Target, a DUF5655 domain-containing protein from unclassified Acidobacteriota: MEIGIVRNRLTRAIAGARERTQQRRERTVTAGRAYEQFLEVVATPLARQIASSLKAEGYSFTVFTPGGGLRLANDRGRDDFIEFALDAASEPAQVVCRVSHTHGSRTLSDERPVKPHTPPDALTEEDVLAFLLDALEPWIER

Starting nanobody, numbered sequentially along its chain: QVQLQESGGGLVQAGGSLRLSCAASGNPKSLRTMGWYRQAPGKEREFVAAILLAGVGFYADSVKGRFTISRDNAKNTVYLQMNSLKPEDTAVYYCASLRSGYWGQGTQVTVSS

A model of the two together, with the target as the first chain:
């Protein structure tokens, strides 16, 4: 067994691993930038419009943008909110929402994608509207 | 499997009114938020209005004050009352289940000058 053959195979394996790491880093940065743009241009303006429409119907919700994030919170609930986040670990990266509801002393929460397998730059206003209205519906009683 | 069928489209003069209906059949009790979308030739589909199971309506800015969405849960039917129609309202109107992904076949609305 020649040492040169072993060295060449190891060199190629290391180079391949480094390339894969760099590609993952680049994808994460790109997804983060697209997510920030998505929040600013699409999700936050829409959440504010929804909150305004709900207020006209007697339901008080507040839009928070802590640290450049986005949360739509029910003012009448203790821990009732929809909070946006980026799932950069999935392939492709996707936008998820943590939906939290407190009933009595119990807090129930889940995390759902706005649209499965859809990166931030592929989400439309329609996608976000559909998600938000569906997530809000259990909190809107008649 | 849910089927959505729109009706009530047609030709109307500007300033006129139309009422669209969307009847749900199959297993419609799983439906919650329903909505209306429209698509004019050469344009992307756009949101018009949506209604929660509880009857609270949401509207695109372009139709607010002129259109009213409503529903009759006993009949599994959603309505869109369109008043003060304008030529730019001309489009195929689609009924949809916003989260379930069911879509109707569409009904043409044409508003003449």
């Amino acid at each position: 067994m020649e040492i040169g053959i072993v060295r060449n195979r190891l060199t190629r394996a290391i180079a391949g691993a480094r390339e894969r790491t760099q590609q993952r880093r680049e994808r994460t940065v790109t997804a983060g930038r697209a997510y920030e743009q998505f929040l600013e241009v699409v999700a936050t303006p829409l959440a504010r419009q929804i909150a305004s429409s709900l207020k006209a119907e007697g339901y008080s919700f507040t839009v928070f943008t802590p640290g450049g994030g986005l949360r739509l919170a029910n003012d009448r609930g203790r821990d009732d909110f929809i909070e946006f986040a980026l799932d950069a670990a999935s392939e492709p990266a996707q936008v998820v929402c943590r939906v939290s509801h407190t009933h009595g002393s119990r807090t129930l929460s889940d995390e759902r994608p706005v649209k499965p397998h859809t990166p931030p730059d592929a989400l439309t206003e329609e996608d976000v509207l559909a998600f938000l209205l569906d997530a809000l519906e259990p909190w809107i009683e008649r | 499997q849910v089927q959505l069928q729109e009706s009530g489209g047609g030709l109307v003069q500007a300033g006129g009114s139309l009422r669209l209906s969307c009847a749900a059949s199959g297993n419609p009790k799983s439906l919650r938020t329903m909505g209306w979308y429209r698509q004019a030739p050469g344009k992307e589909r756009e949101f018009v209005a949506a209604i929660l199971l509880a009857g609270v309506g949401f509207y695109a800015d372009s139709v607010k004050g002129r259109f009213t969405i409503s529903r009759d849960n006993a009949k599994n039917t959603v309505y869109l009352q369109m008043n003060s129609l304008k030529p730019e309202d001309t489009a195929v109107y689609y009924c949809a289940s916003l989260r379930s992904g069911y879509w109707g076949q569409g009904t043409q609305v044409t508003v003449s000058s």

Every structure and binding outcome described here is computed, not measured.

## Mutant 1

What would you expect from G55R in the binder's CDR2?

Prediction: Expect weaker binding.

Binder Gly55 has no steady contact with the target, and with arginine there the complex cannot be modelled reliably. The loop may need glycine's small size or backbone freedom.

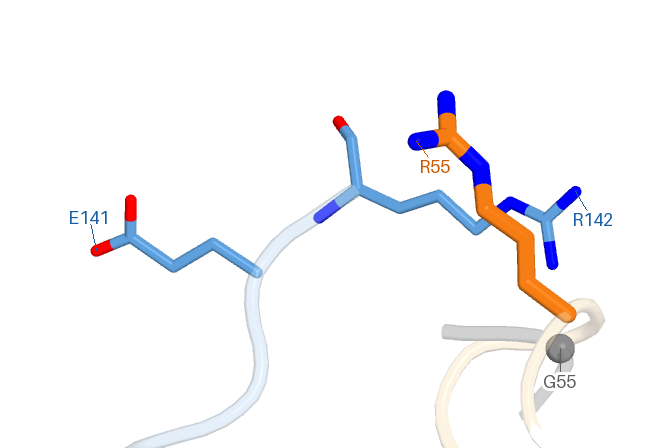
G55R overlaid on the earlier pose near target Glu141 and Arg142, with the old residue gray, the new orange and the target's blue. The close-ups each come from a single predicted structure, whose polar contacts are dashed; some don't hold up in repeat predictions, and the text doesn't count them.

## Mutant 2

Can I make R32Q+L52Q+F58L+R99T without losing binding?

Prediction: No, binding likely drops sharply.

In the running best, binder Arg32 touches target Glu137, and Arg99 forms a salt bridge with target Asp134. Binder Leu52 and Phe58 cover a hydrophobic patch that includes target Leu54, Leu133 and Ile140. The mutant has no dependable pose, and no single substitution can be blamed.

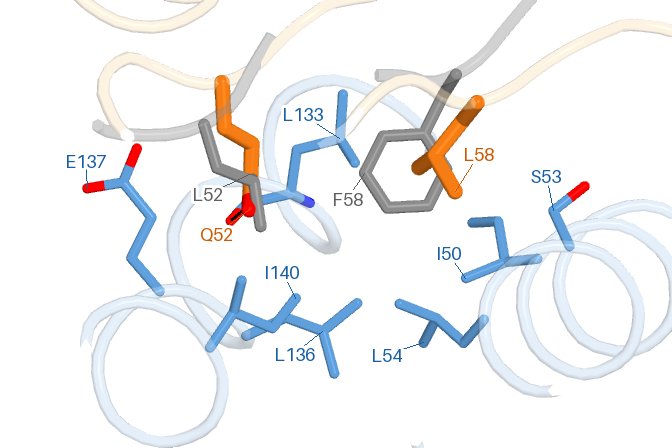
F58L and L52Q beside target Leu54, Leu133 and Ile140.

## Mutant 3

Does A50V in CDR2 help, hurt or make no difference?

Prediction: It hurts.

Binder Ala50 only grazes target Leu133. Valine gives no clear binding mode, perhaps because its branched side chain lacks room.

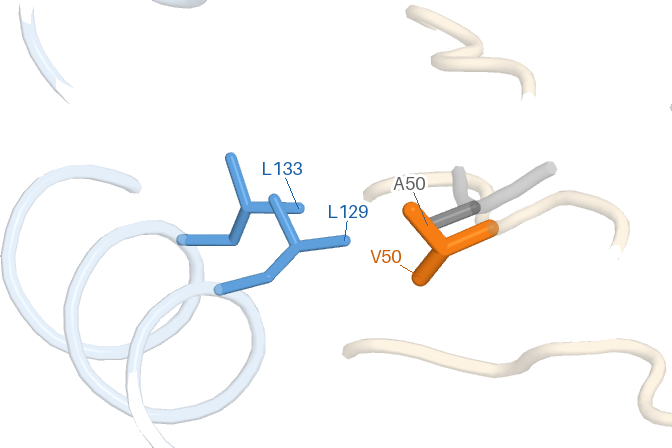
A50V near target Leu129 and Leu133.

## Mutant 4

Which way does L52A shift affinity?

Prediction: Downward; affinity likely drops.

Leu52 in CDR2 rests against target Leu133, Glu137 and Ile140. Alanine is probably too short to span that surface, and the mutant's placement becomes uncertain.

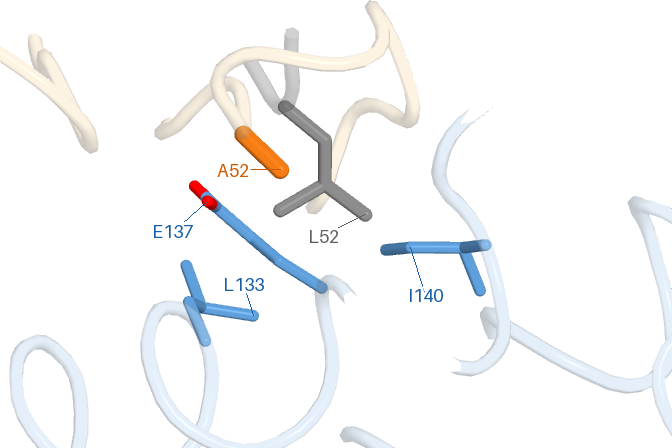
L52A facing target Leu133, Glu137 and Ile140.

## Mutant 5

For L53K, what is the direction of any change in binding?

Prediction: Upward; binding improves greatly.

Leu53 in CDR2 lies against target Glu137 and makes a backbone hydrogen bond to it. Lysine keeps the bond and loses the packing, so the contacts do not explain the gain. A positive charge may suit this acidic region, though no salt bridge appears. L53K is carried forward.

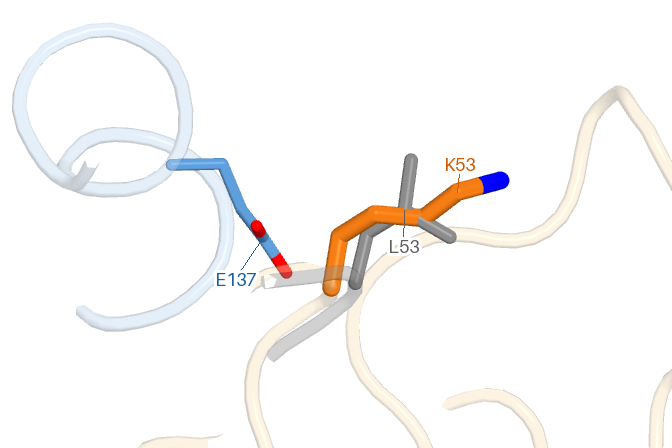
L53K next to target Glu137.

## Mutant 6

What would you expect if L52F were added to the running best?

Prediction: Weaker binding is likely.

Phenylalanine retains leucine's contacts with target Leu133, Glu137 and Ile140 and adds Leu136. Elsewhere, binder Phe58 trades target Leu54 for Leu129, and binder Arg99 comes close to the like-charged target Arg112. These shifts may outweigh the added packing.

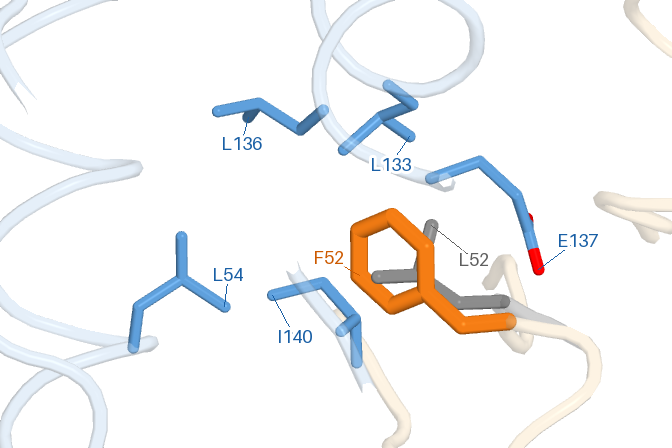
L52F among target Leu133, Leu136, Glu137 and Ile140.

## Mutant 7

Can I introduce F58I without worrying about binding?

Prediction: No, binding likely falls.

Phe58 in CDR2 covers target Ile50, Ser53, Leu54 and Leu133, while the smaller isoleucine reaches only Ser53 and Leu54. Binder Leu52 also loses target Leu133, suggesting a less well covered patch despite new contacts elsewhere.

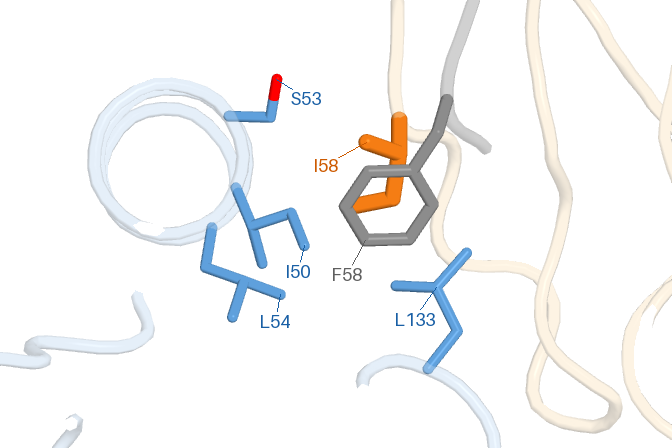
F58I beside target Ile50, Ser53, Leu54 and Leu133.

## Mutant 8

How would you rate L31I+T33G+L52F+F58I: helpful, harmful or neutral?

Prediction: Helpful.

Binder Phe52 adds target Leu54 and Leu136 to leucine's contacts, while Ile58 holds target Ile50, Ser53 and Leu54 but gives up Leu133. In CDR1, Gly33 loses threonine's hydrogen bonds to target Glu137, and position 31 has no steady contact before or after. Binder Ala54 gains a backbone hydrogen bond to that glutamate.

L52F and F58I each hurt alone, so context matters. Smaller residues at 33 and 58 may make room for the ring at 52, but no mutant isolates the cause. All four substitutions join the running best.

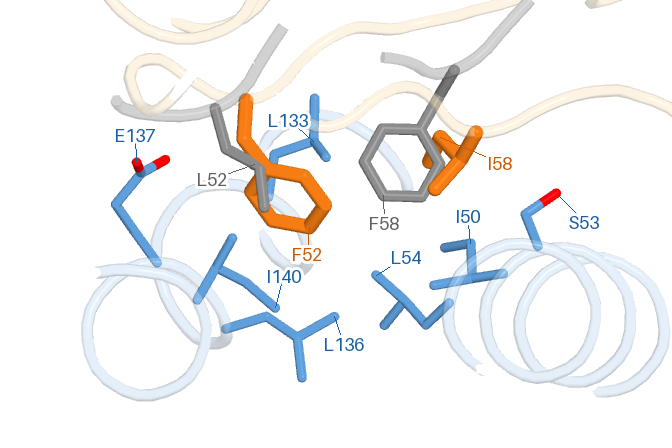
L52F and F58I with target Ile50, Leu54, Leu133 and Leu136.

## Mutant 9

In which direction does G57A move affinity?

Prediction: Downward; affinity likely declines.

Glycine and alanine at this CDR2 position both merely brush target Ser53 and Glu57. Binder Ala54 gains target Glu141 and binder Asp61 loses target Gln49, but neither change clearly explains the result.

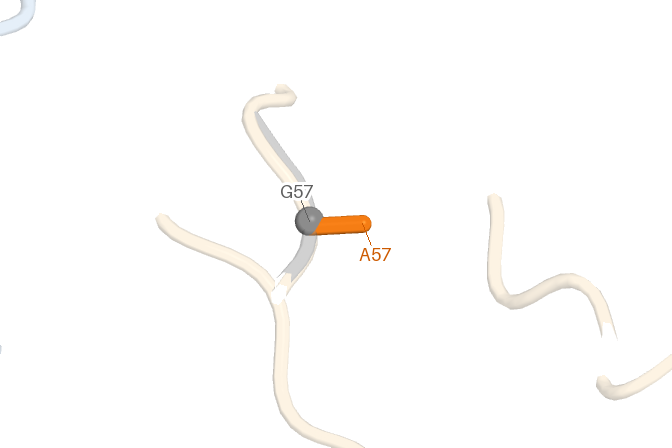
G57A, with no target residue close enough to draw.

## Mutant 10

With G57P, which way does binding change, if at all?

Prediction: There is no clear change.

Proline settles against target Glu57, which glycine only skims. Its rigid ring seems tolerated but brings no evident benefit, so the running best keeps Gly57.

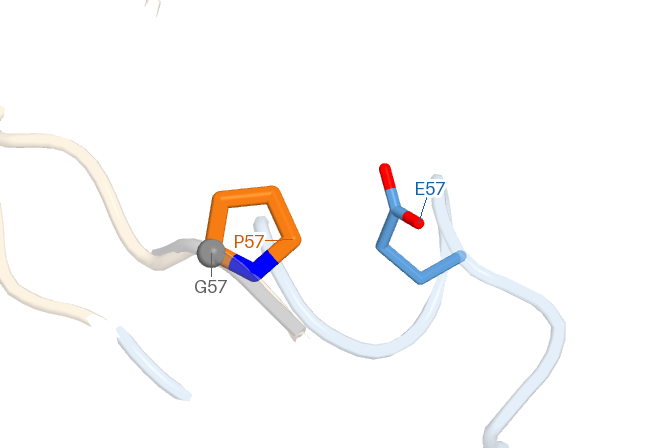
G57P beside target Glu57.

## Mutant 11

What should you expect from R32N+F52W+V56H+L98M?

Prediction: Expect much weaker binding.

In the running best, Arg32 forms a salt bridge with target Asp134 and Phe52 fills the hydrophobic patch. Binder Val56 meets target Glu57, Tyr59 and Ile140, and binder Leu98 meets target Leu129 and Ala130. Lost charge and added bulk could both matter, but no reliable pose emerges to show how.

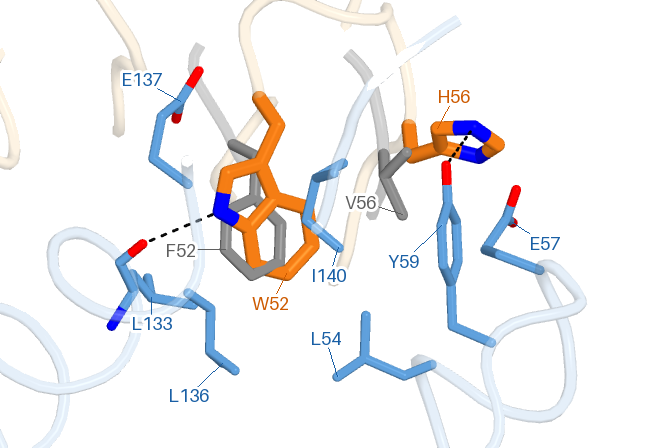
F52W and V56H near target Glu57, Tyr59, Leu133 and Ile140.

## Mutant 12

Can I make F52L+G57D+Y59G+R99Q and keep binding intact?

Prediction: No, binding likely falls steeply.

The mutant has no convincing placement. It shrinks binder Phe52, puts an acid near target Glu57 and removes binder Arg99's salt bridge. Glycine may also loosen the backbone where binder Tyr59 hydrogen-bonds to target Ser53. These effects cannot be separated here.

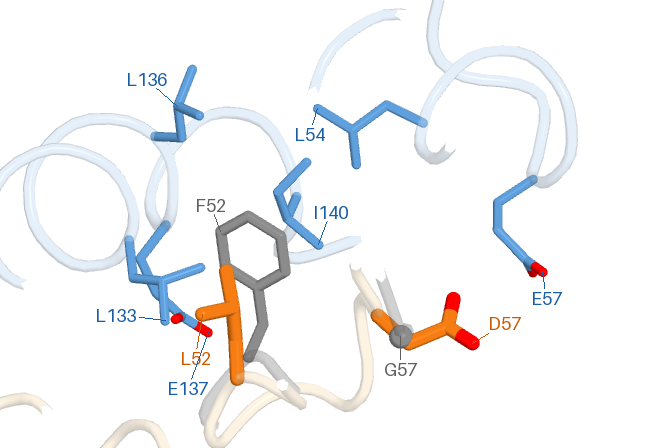
F52L and G57D overlaid on the earlier pose near target Leu54, Glu57 and Leu133.

## Mutant 13

Is R32H+F52H+A54K+V56W helpful, harmful or neutral?

Prediction: Very harmful.

Binder His52 keeps target Leu133 and Glu137 but loses Leu54, Leu136 and Ile140, which binder Trp56 now covers. Binder Lys54 gains a salt bridge to target Glu137, while binder Lys53 loses its backbone bond there and position 32 loses its bridge to target Asp134. The new contacts apparently cannot replace the old arrangement.

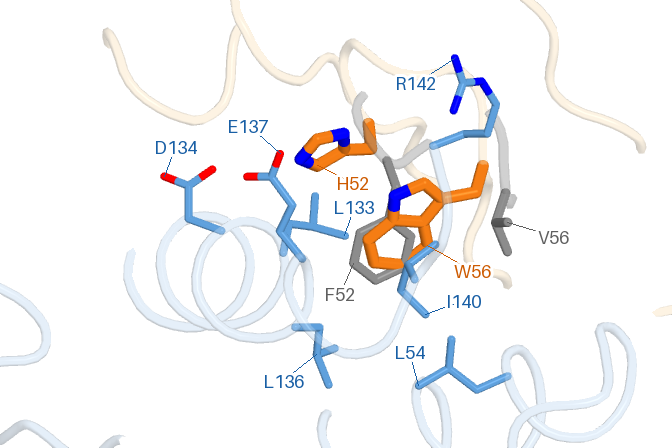
V56W and F52H among target Leu54, Leu133, Leu136 and Ile140.

## Mutant 14

Which way does F52S+I58R+Y59K+L98R shift affinity?

Prediction: Downward, likely by a large margin.

Binder Phe52, Ile58 and Leu98 cover largely nonpolar helix faces, including target Ile50, Leu54, Leu129 and Leu133, and binder Tyr59 makes a backbone bond to target Ser53. Polar and charged replacements probably suit this surface poorly, and no trustworthy pose results.

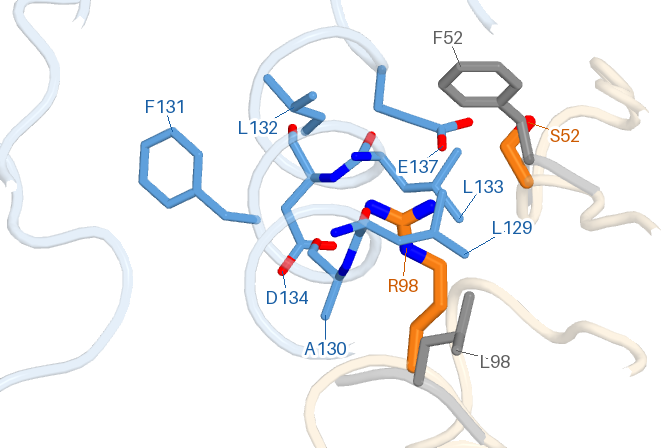
L98R and F52S overlaid on the earlier pose near target Leu129, Ala130 and Leu133.

## Mutant 15

For F52R alone, in which direction does binding change?

Prediction: Downward; binding deteriorates greatly.

Binder Phe52 contacts target Leu54, Leu133, Leu136, Glu137 and Ile140, whereas the arginine mutant cannot be placed with confidence. Burying a charge among these mostly hydrophobic residues probably costs more than pairing with the glutamate could repay.

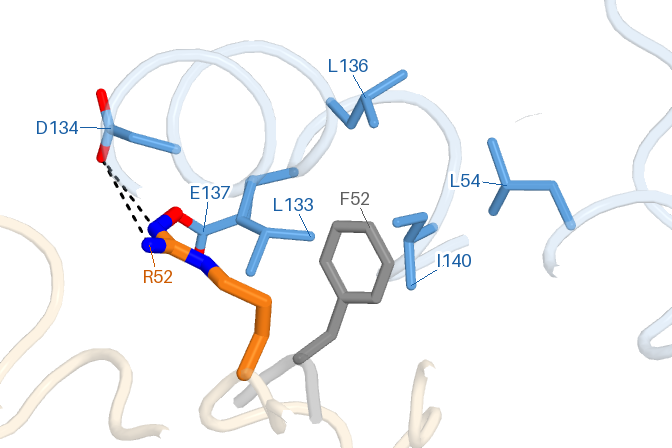
F52R facing target Leu54, Leu133, Leu136, Glu137 and Ile140.

## Mutant 16

What would you expect from R99Q on its own?

Prediction: Expect stronger binding, probably.

Arg99 in CDR3 forms a salt bridge with target Asp134. Glutamine stays against Asp134 and hydrogen-bonds to it instead, while also touching target Ala130 and bonding to its backbone. Binder Tyr37 gains a hydrogen bond to target Glu125. The shorter, neutral amide may fit this helix more closely, and R99Q is kept.

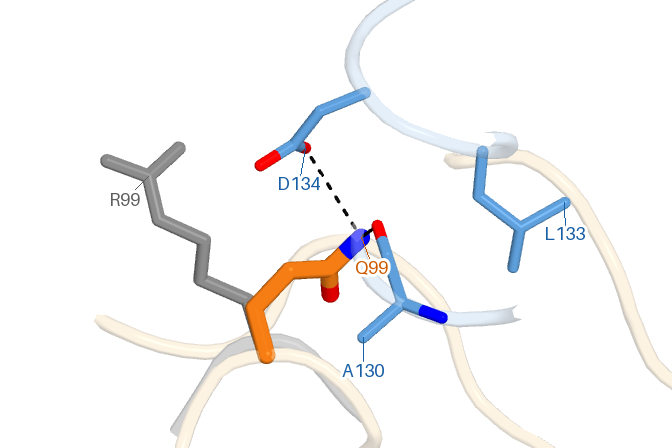
R99Q beside target Ala130, Leu133 and Asp134.

## What this target wants

The best design overall carries L31I+T33G+L52F+L53K+F58I+R99Q. Its interface is modelled with confidence, and it is predicted to bind far better than the starting nanobody.

Final sequence: QVQLQESGGGLVQAGGSLRLSCAASGNPKSIRGMGWYRQAPGKEREFVAAIFKAGVGIYADSVKGRFTISRDNAKNTVYLQMNSLKPEDTAVYYCASLQSGYWGQGTQVTVSS

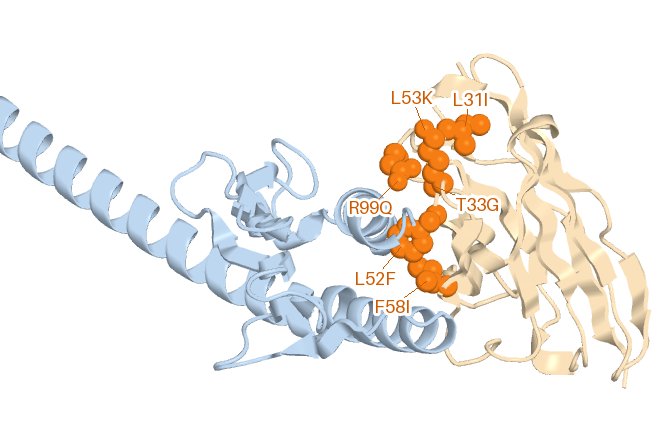
The final complex, with the target pale blue, the binder pale orange and the side chains that differ from the start as orange spheres.

The predictions favor a fitted hydrophobic core over target Ile50, Leu54, Leu133, Leu136 and Ile140. Binder Phe52 and Ile58 supply it, flanked by Val56, but they are favored only when introduced together alongside Ile31 and Gly33. Binder Tyr37, Phe47, Ala50 and Leu98 extend the packing over target Leu129.

Around this core, the predictions favor polar or positive side chains near the target's acids, with the clearest support for binder Lys53 and Gln99. The model also retains salt bridges from binder Arg32 to target Asp134 and from binder Arg45 to target Glu126, plus backbone hydrogen bonds from binder positions 53 and 54 to target Glu137.

On the binder, the predictions argue against a tiny or charged residue at 52, valine at 50, arginine at 55 and alanine at 57. They also disfavor making several packing residues polar at once.